Biochemist: What surface does this nanobody cover on its target, a nonstructural protein from Microviridae sp.?

Target: MQKVICSVRDITANVYSNPFTSQNVQTAMRDFAHACRDEASQLFKNPEDFQLFQLGTFDDDLGVIVGSEPKLVANATQFSLSKGE

Starting nanobody: QVQLVESGGGLVQAGGSLRLSCTASGRTSGIRFGAWFRQAPGKEREFLATVNWDTDFTYYMDSVKGRFTISRDKGKNTVYLQMDSLKPEDTAVYYCTADPSGRKPKEYWGQGTQVTVSS

This is the structural model for those sequences.
Amino acid sequence: MQKVICSVRDITANVYSNPFTSQNVQTAMRDFAHACRDEASQLFKNPEDFQLFQLGTFDDDLGVIVGSEPKLVANATQFSLSKGE
Amino acid sequence: QVQLVESGGGLVQAGGSLRLSCTASGRTSGIRFGAWFRQAPGKEREFLATVNWDTDFTYYMDSVKGRFTISRDKGKNTVYLQMDSLKPEDTAVYYCTADPSGRKPKEYWGQGTQVTVSS
Repeated sequence: MQKVICSVRDITANVYSNPFTSQNVQTAMRDFAHACRDEASQLFKNPEDFQLFQLGTFDDDLGVIVGSEPKLVANATQFSLSKGE
Repeated sequence: QVQLVESGGGLVQAGGSLRLSCTASGRTSGIRFGAWFRQAPGKEREFLATVNWDTDFTYYMDSVKGRFTISRDKGKNTVYLQMDSLKPEDTAVYYCTADPSGRKPKEYWGQGTQVTVSS
């Protein structure tokens, strides 16, 4: 079965998070949206800084990772209220 | 620059329906999503629903799921919000966003459209 490999980019820190897998892009977006609505999370507090990217795929039957150029999947501001300063 | 114009608001009785539209103009290439928010008097702005421009993935807050439907028409650069089974607590100014960058969502807000639901 082929899963997607994703990461959350912190634009201000100019880094990508440790990558994680999801069943597909839709489940990655759903989980990201939920985290963006969690009031304790940095994604809620500073949504302008965070983006969800797909970095590649992982085949859990073959144990193979195939990377690609990062593809923007969603912006945190798509799902949350901006706090401003 | 992207300019957004919301329309379709008005006065409707409880249980009624309205369809809101949000049309983007200007430099609309690179639009990645459409989203609707609302703000009732004395309350903070509330996220309602979003649609991914390319995949048609949708996400709804529980308060509107099943009653509101978000959609988009890429050819018209337009995002829609179909609102059914309206309740008095849905009374608010409704705002759309289509921020392609995700960094400055306030710069991609329209002036809003008023929705008033009478009992």

Structural biologist: It covers one face of a helix and a stretch near the C-terminus that runs from a strand through a short helix into a loop. The structures and binding effects, however plausible, are all computed rather than measured. Numbering is sequential along each chain, with no antibody scheme.

Biochemist: Could mutating the binder's asparagine 52 to aspartate cost it some grip?

Structural biologist: No, the predicted grip tightens greatly. In CDR2, Asn52 touches the target's Met29 and hydrogen-bonds to its Val73 backbone, whereas aspartate makes no lasting contact. The pose shifts, and the binder's Phe33 gains the target's Leu72, Val73 and Ala74, which may explain the benefit. This variant becomes the incumbent.

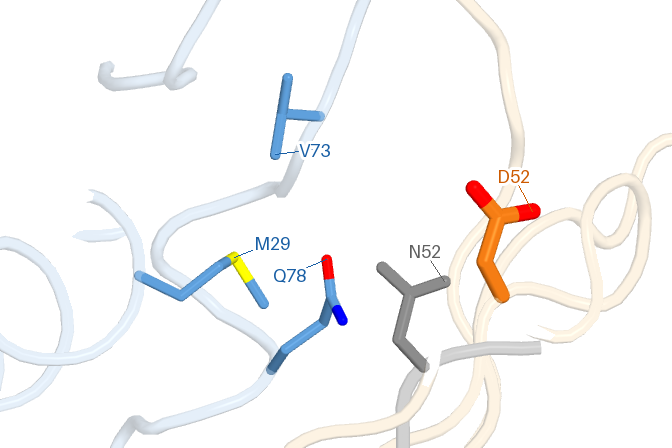
Asparagine 52 to aspartate near Met29, Val73 and Gln78, with the old side chain gray, the new one orange and target residues blue. In every panel, a dashed line is a polar contact in that particular model; some don't hold up in repeat predictions, and the text doesn't count them.

Biochemist: What does arginine 32 to glutamine do to the strength of the complex?

Structural biologist: It weakens it greatly in the prediction. This CDR1 arginine hydrogen-bonds to the target's Leu72 backbone, while the shorter glutamine merely rests against that residue. The binder's Phe37 and Asp99 also lose contacts, so arginine probably helps seat the wider interface.

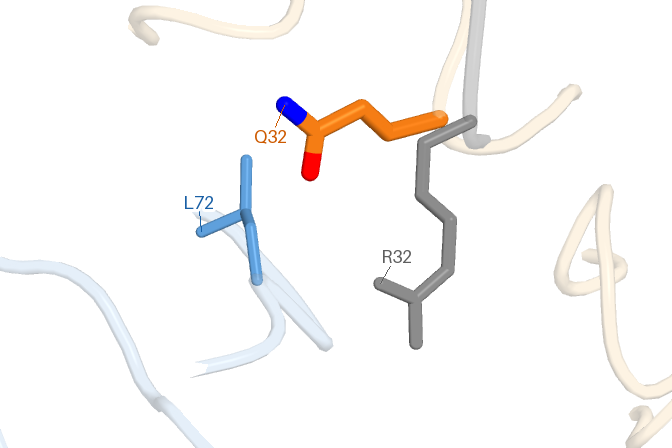
Arginine 32 to glutamine beside the target's Leu72, with the old binder laid onto the new pose.

Biochemist: Does glutamate 107 to lysine make the binder bind better?

Structural biologist: Yes, predicted binding goes up. Both side chains lie against the target's Thr77 from CDR3, but lysine adds hydrogen bonds to the backbone of Thr77 and Ser80. Its amine can donate to carbonyl oxygens, as a carboxylate cannot, which likely outweighs the contact lost between the binder's Pro105 and the target's Glu48. Lys107 joins Asp52 in the incumbent.

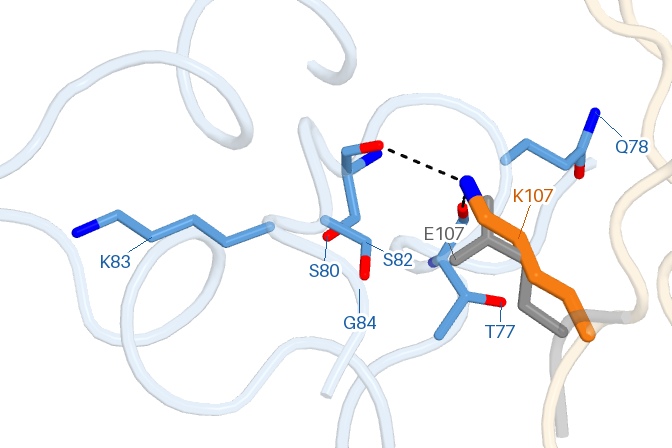
Glutamate 107 to lysine, with the target's Thr77, Gln78, Ser80 and neighbors.

Biochemist: What's the verdict on arginine 103 to glutamate?

Structural biologist: Indifferent, with no real change in predicted binding. This CDR3 arginine touches the target's Ile11 and forms a salt bridge with its Asp49, while glutamate pairs with its Arg9 instead. The exchange seems to break even, and the incumbent stays.

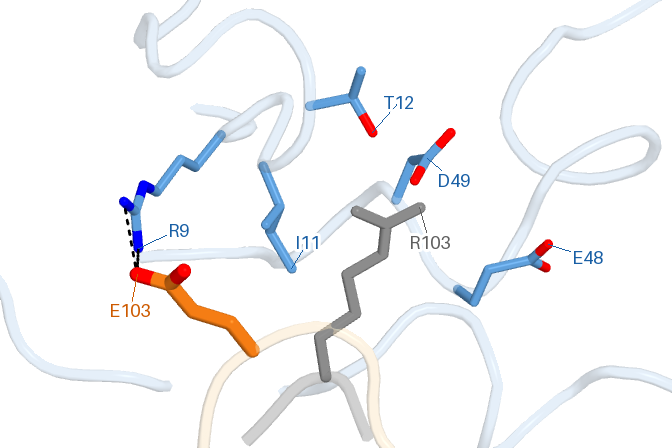
Arginine 103 to glutamate, with the target's Arg9, Ile11 and Asp49.

Biochemist: Is the aspartate 99 to phenylalanine variant predicted to bind more strongly?

Structural biologist: No, it appears to bind far more weakly. Asp99, in CDR3, hydrogen-bonds to the target's Thr77 and Gln78 backbone. Phenylalanine still touches Gln78 but has no polar group, and a new salt bridge from the binder's Lys104 to the target's Asp49 evidently cannot compensate.

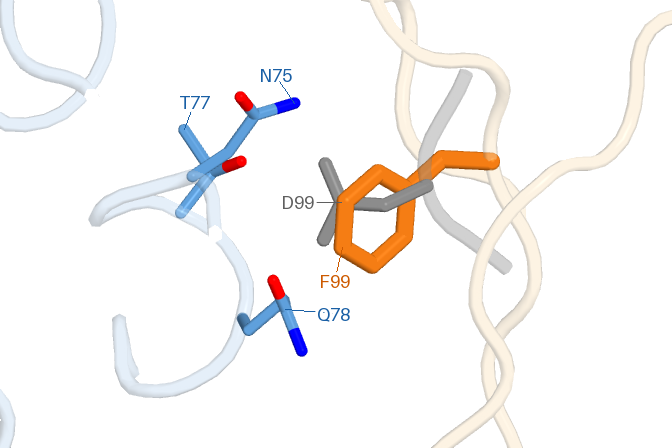
Aspartate 99 to phenylalanine, with the target's Asn75, Thr77 and Gln78.

Biochemist: Could proline 100 to valine loosen the binder's hold?

Structural biologist: No, the modelled hold becomes much firmer. Pro100 has a backbone hydrogen bond to the target's Asn75, and valine has no stable contact. However, the binder's Lys104 now hydrogen-bonds to the target's Thr12, touches Glu48 and forms a salt bridge with Asp49. Removing proline's ring may let CDR3 settle more favorably. Val100 is carried into the incumbent.

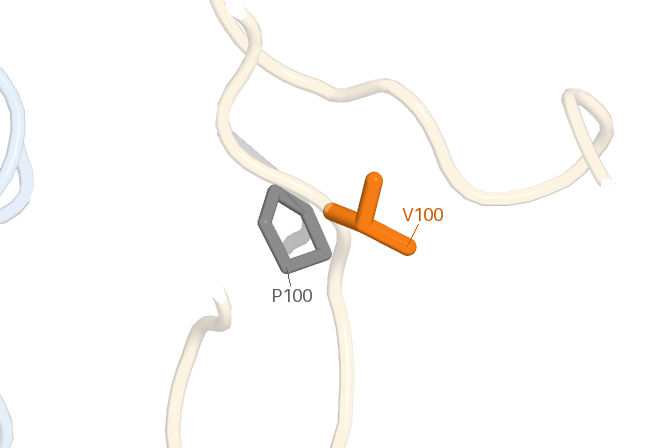
Proline 100 to valine, with no target residue close enough to draw.

Biochemist: How does arginine 103 to tyrosine affect the strength of the complex?

Structural biologist: Nothing notable is predicted. In the present incumbent, Arg103 only grazes the target's Ile11, and tyrosine leans on it more fully. Given the glutamate result too, this position seems to contribute little, and arginine stays.

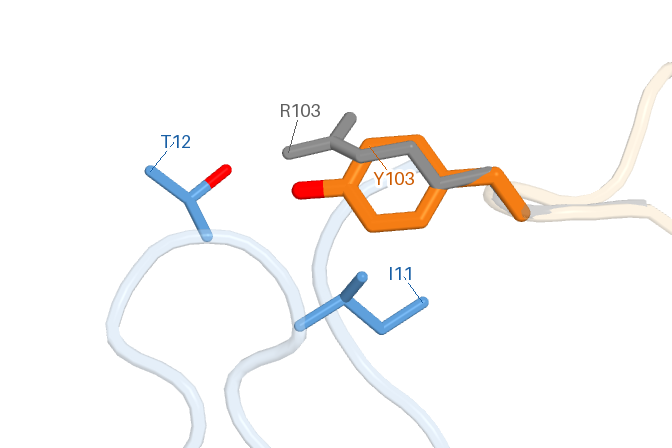
Arginine 103 to tyrosine, with the target's Ile11 and Thr12.

Biochemist: Does phenylalanine 57 to tryptophan improve binding?

Structural biologist: No, it is predicted to bind worse. Either ring lies across Val25, Gln26 and Met29 on the target's helix, so the contacts don't explain the loss. The larger ring may simply fit less comfortably at this CDR2 position.

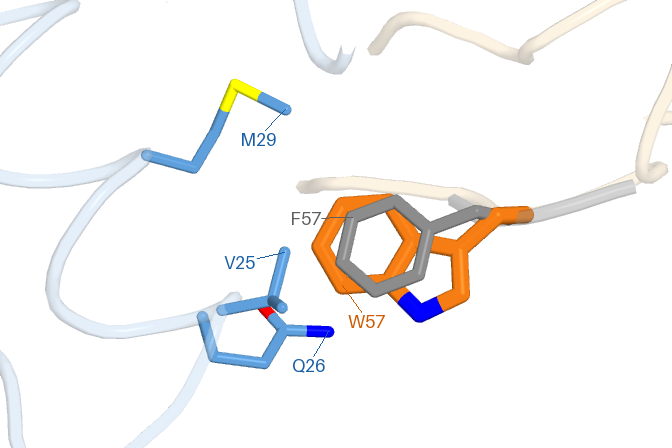
Phenylalanine 57 to tryptophan, with the target's Val25, Gln26 and Met29.

Biochemist: And the verdict on aspartate 99 to tyrosine?

Structural biologist: Unfavorable, with much weaker predicted binding. Asp99 now hydrogen-bonds to the target's Asn75 and Thr77. Tyrosine bonds to the backbone of Thr77 and Gln78 instead, while the binder's Lys104 loses the target's Glu48 and its Lys107 no longer nestles against Thr77. Hydrogen bonding alone seems insufficient, so aspartate's size or charge probably matters.

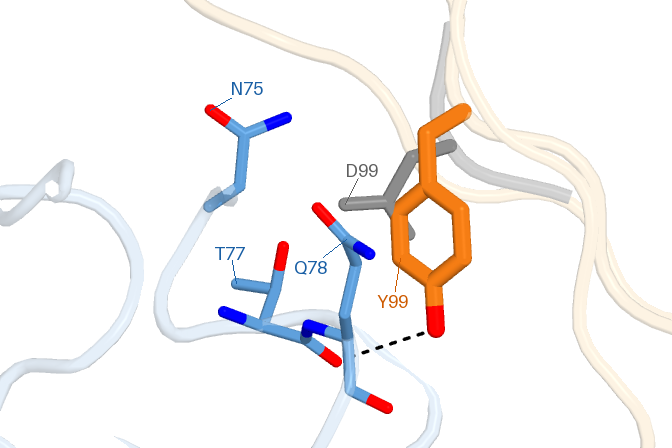
Aspartate 99 to tyrosine, with the target's Asn75, Thr77 and Gln78.

Biochemist: Is the proline 105 to serine variant expected to bind more strongly?

Structural biologist: No, the prediction is weaker binding. Pro105 sits against the target's Asn75. Serine adds hydrogen bonds to Asn75 and, backbone to backbone, to Glu48. But the binder's Asp99 loses its own bond to Asn75, and Lys104 slips off the target's Ile11 and Glu48. This proline may hold CDR3 in a useful shape.

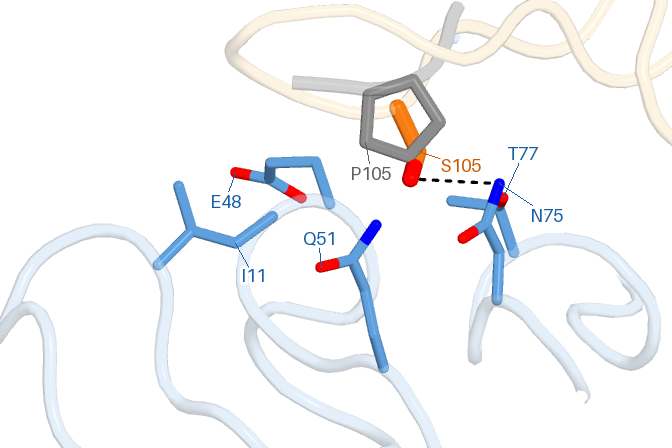
Proline 105 to serine, with the target's Glu48, Asn75, Thr77 and neighbors.

Biochemist: Could aspartate 56 to glycine cost the binder some grip?

Structural biologist: No, the computed grip stays about as before. Neither residue keeps in contact with the target from this CDR2 position, so there is presumably little to lose. The incumbent is unchanged.

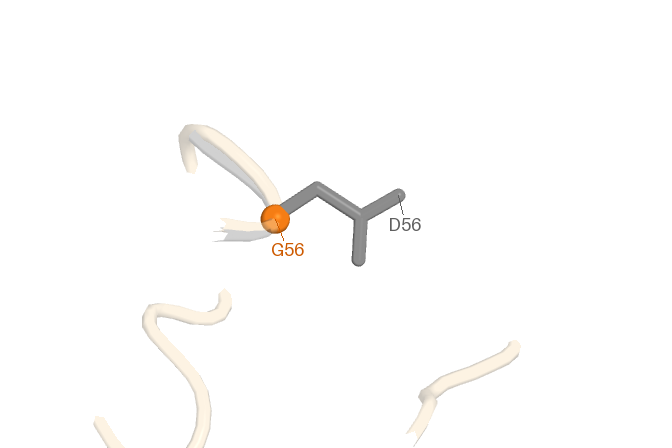
Aspartate 56 to glycine, with no target residue close enough to draw.

Biochemist: What does aspartate 99 to tryptophan do to the complex?

Structural biologist: It sharply weakens predicted binding. Tryptophan touches the target's Asn75, Thr77 and Gln78 and keeps a hydrogen bond to Thr77, but not to Asn75. Despite gains elsewhere, the binder's Phe33 loses Asn75, and its Phe37 loses the target's Phe79 and Ser80. As with the other aromatics here, bulk seems a poor substitute for a compact carboxylate.

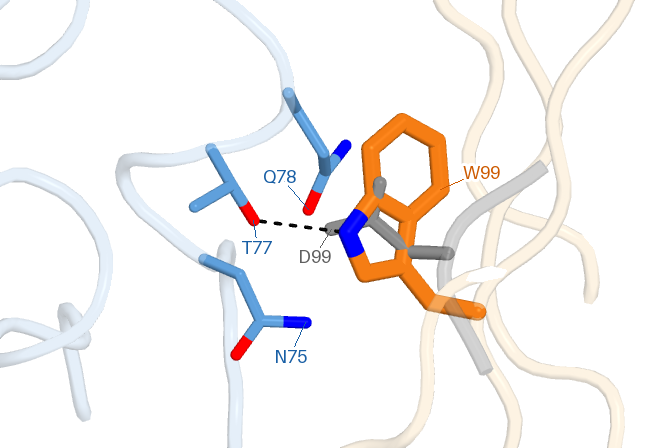
Aspartate 99 to tryptophan, with the target's Asn75, Thr77 and Gln78.

Biochemist: Does tyrosine 59 to proline make it bind better?

Structural biologist: No, predicted binding is far worse. This CDR2 tyrosine spans the target's Met29, Arg30 and Phe79, joining two helices, whereas proline reaches only Met29. The binder's Thr58 also loses its backbone hydrogen bond to the target's Gln26. Losing the ring's coverage is a likely cause.

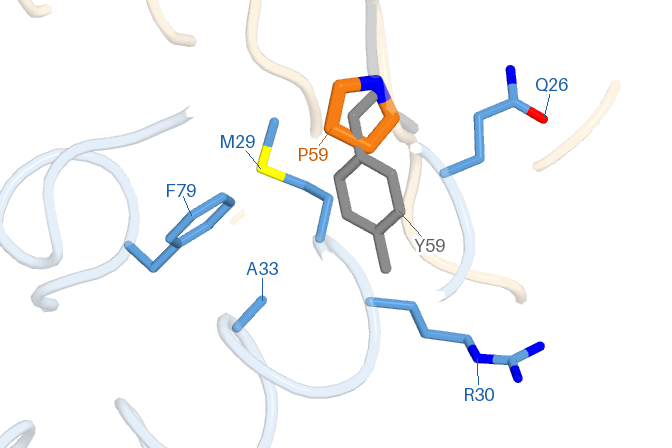
Tyrosine 59 to proline, with the target's Met29, Arg30, Phe79 and neighbors.

Biochemist: What's the binding verdict on phenylalanine 33 to serine?

Structural biologist: Unfavorable, with a large predicted loss. From CDR1, Phe33 covers the target's strand from Leu72 to Asn75, plus Gln78. Serine keeps only Gln78, and the binder's Asp99 loses its bond to Asn75. Serine is probably too small to cover that surface.

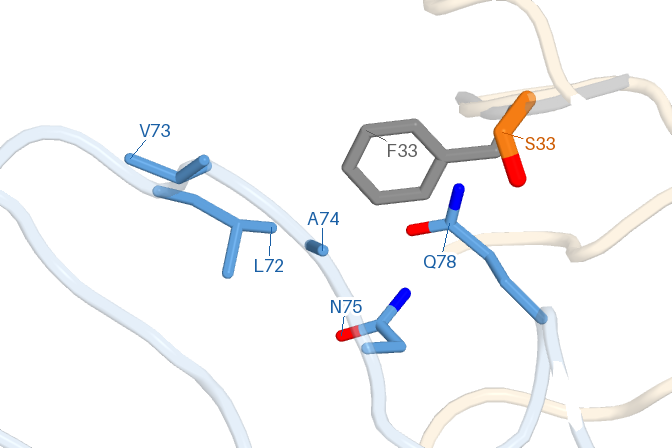
Phenylalanine 33 to serine, with the target's Leu72 through Asn75 and Gln78.

Biochemist: Is the tyrosine 59 to aspartate variant predicted to bind more tightly?

Structural biologist: No, it appears to bind much more weakly. Aspartate only brushes the target's Met29 and Arg30, forms no salt bridge with that arginine, and misses Phe79. Since proline also fares badly, the missing aromatic surface is the simplest explanation.

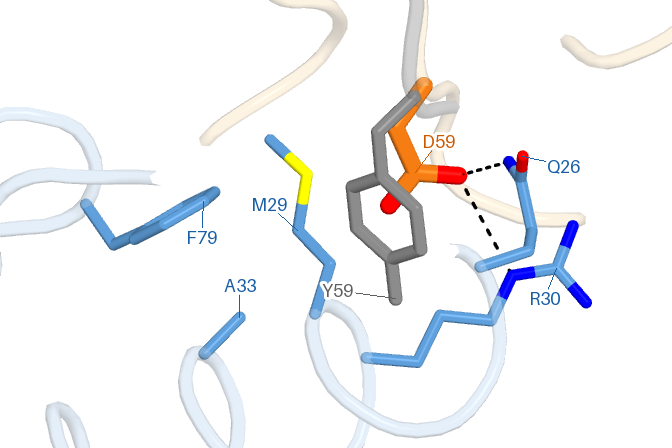
Tyrosine 59 to aspartate, with the target's Met29, Arg30, Phe79 and neighbors.

Biochemist: Could phenylalanine 33 to glutamine loosen the grip?

Structural biologist: Yes, the predicted grip loosens, though less than with serine. Glutamine hydrogen-bonds to the target's Asn75 and Gln78 but gives up Leu72, Val73 and Ala74, and the binder's Asp99 again loses Asn75. Polar bonds seem to repay only part of the lost packing.

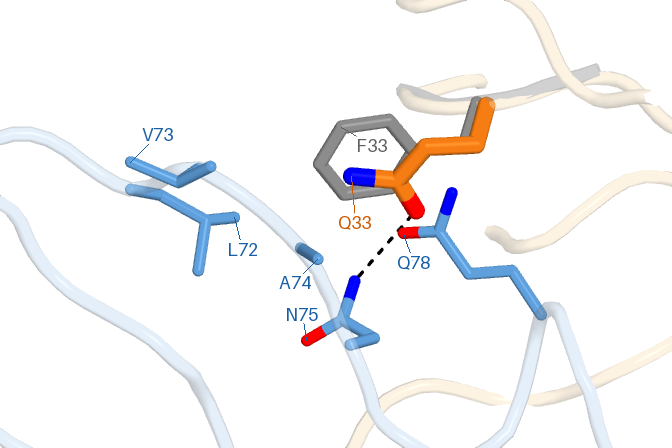
Phenylalanine 33 to glutamine, with the target's Leu72 through Asn75 and Gln78.

Biochemist: What does phenylalanine 33 to asparagine do to binding strength?

Structural biologist: It lowers it in the prediction, again less than serine does. Asparagine touches and hydrogen-bonds to the target's Gln78 but leaves the strand uncovered. The bond may soften the loss, but the incumbent keeps phenylalanine.

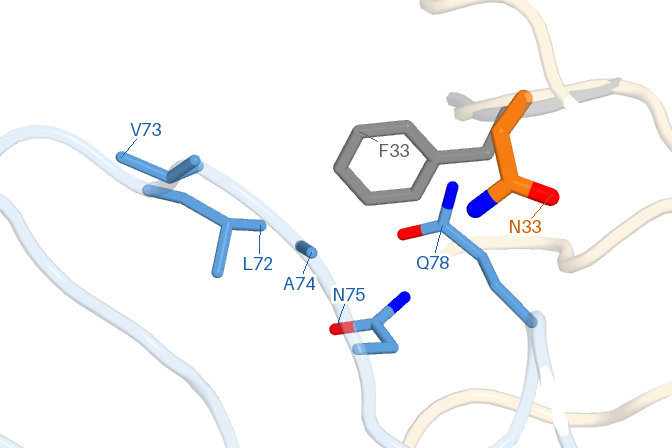
Phenylalanine 33 to asparagine, with the target's Leu72 through Asn75 and Gln78.

Biochemist: Which design comes out best overall?

Structural biologist: The one combining asparagine 52 to aspartate, glutamate 107 to lysine and proline 100 to valine. It is predicted to bind far better than the starting nanobody, with a confidently modelled interface.

Final nanobody: QVQLVESGGGLVQAGGSLRLSCTASGRTSGIRFGAWFRQAPGKEREFLATVDWDTDFTYYMDSVKGRFTISRDKGKNTVYLQMDSLKPEDTAVYYCTADVSGRKPKKYWGQGTQVTVSS

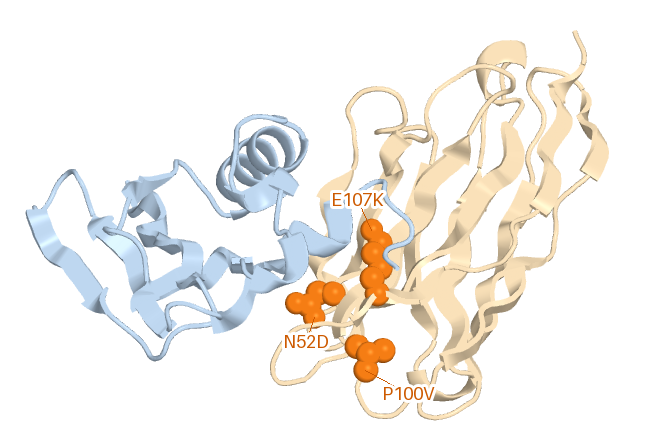
The final complex, with the target pale blue, the binder pale orange and the side chains that differ from the start as orange spheres.

Biochemist: So what does this target want from a binder?

Structural biologist: The predictions favor aromatic cover, with the binder's Phe33 on the target's strand, Phe57 on the helix around Met29, and Tyr59 reaching across to Phe79. Framework residues Phe37, Phe47 and Trp109 extend that cover over the target's Phe79 to Lys83, though no mutation tests them.

They also favor well-placed polar groups: the binder's Arg32 and Lys107 bonding to target backbone, its compact Asp99 engaging Asn75 and Thr77, and its Lys104 pairing with Asp49. The binder's Asp52 and Val100 seem to help indirectly, and Pro105 may keep CDR3 in shape, while positions 56 and 103 tolerate the changes tried.

They disfavor aromatics at binder position 99, small or polar replacements for the rings at 33 and 59, a larger ring at 57, glutamine at 32, and new hydrogen bonds gained at the expense of neighboring contacts.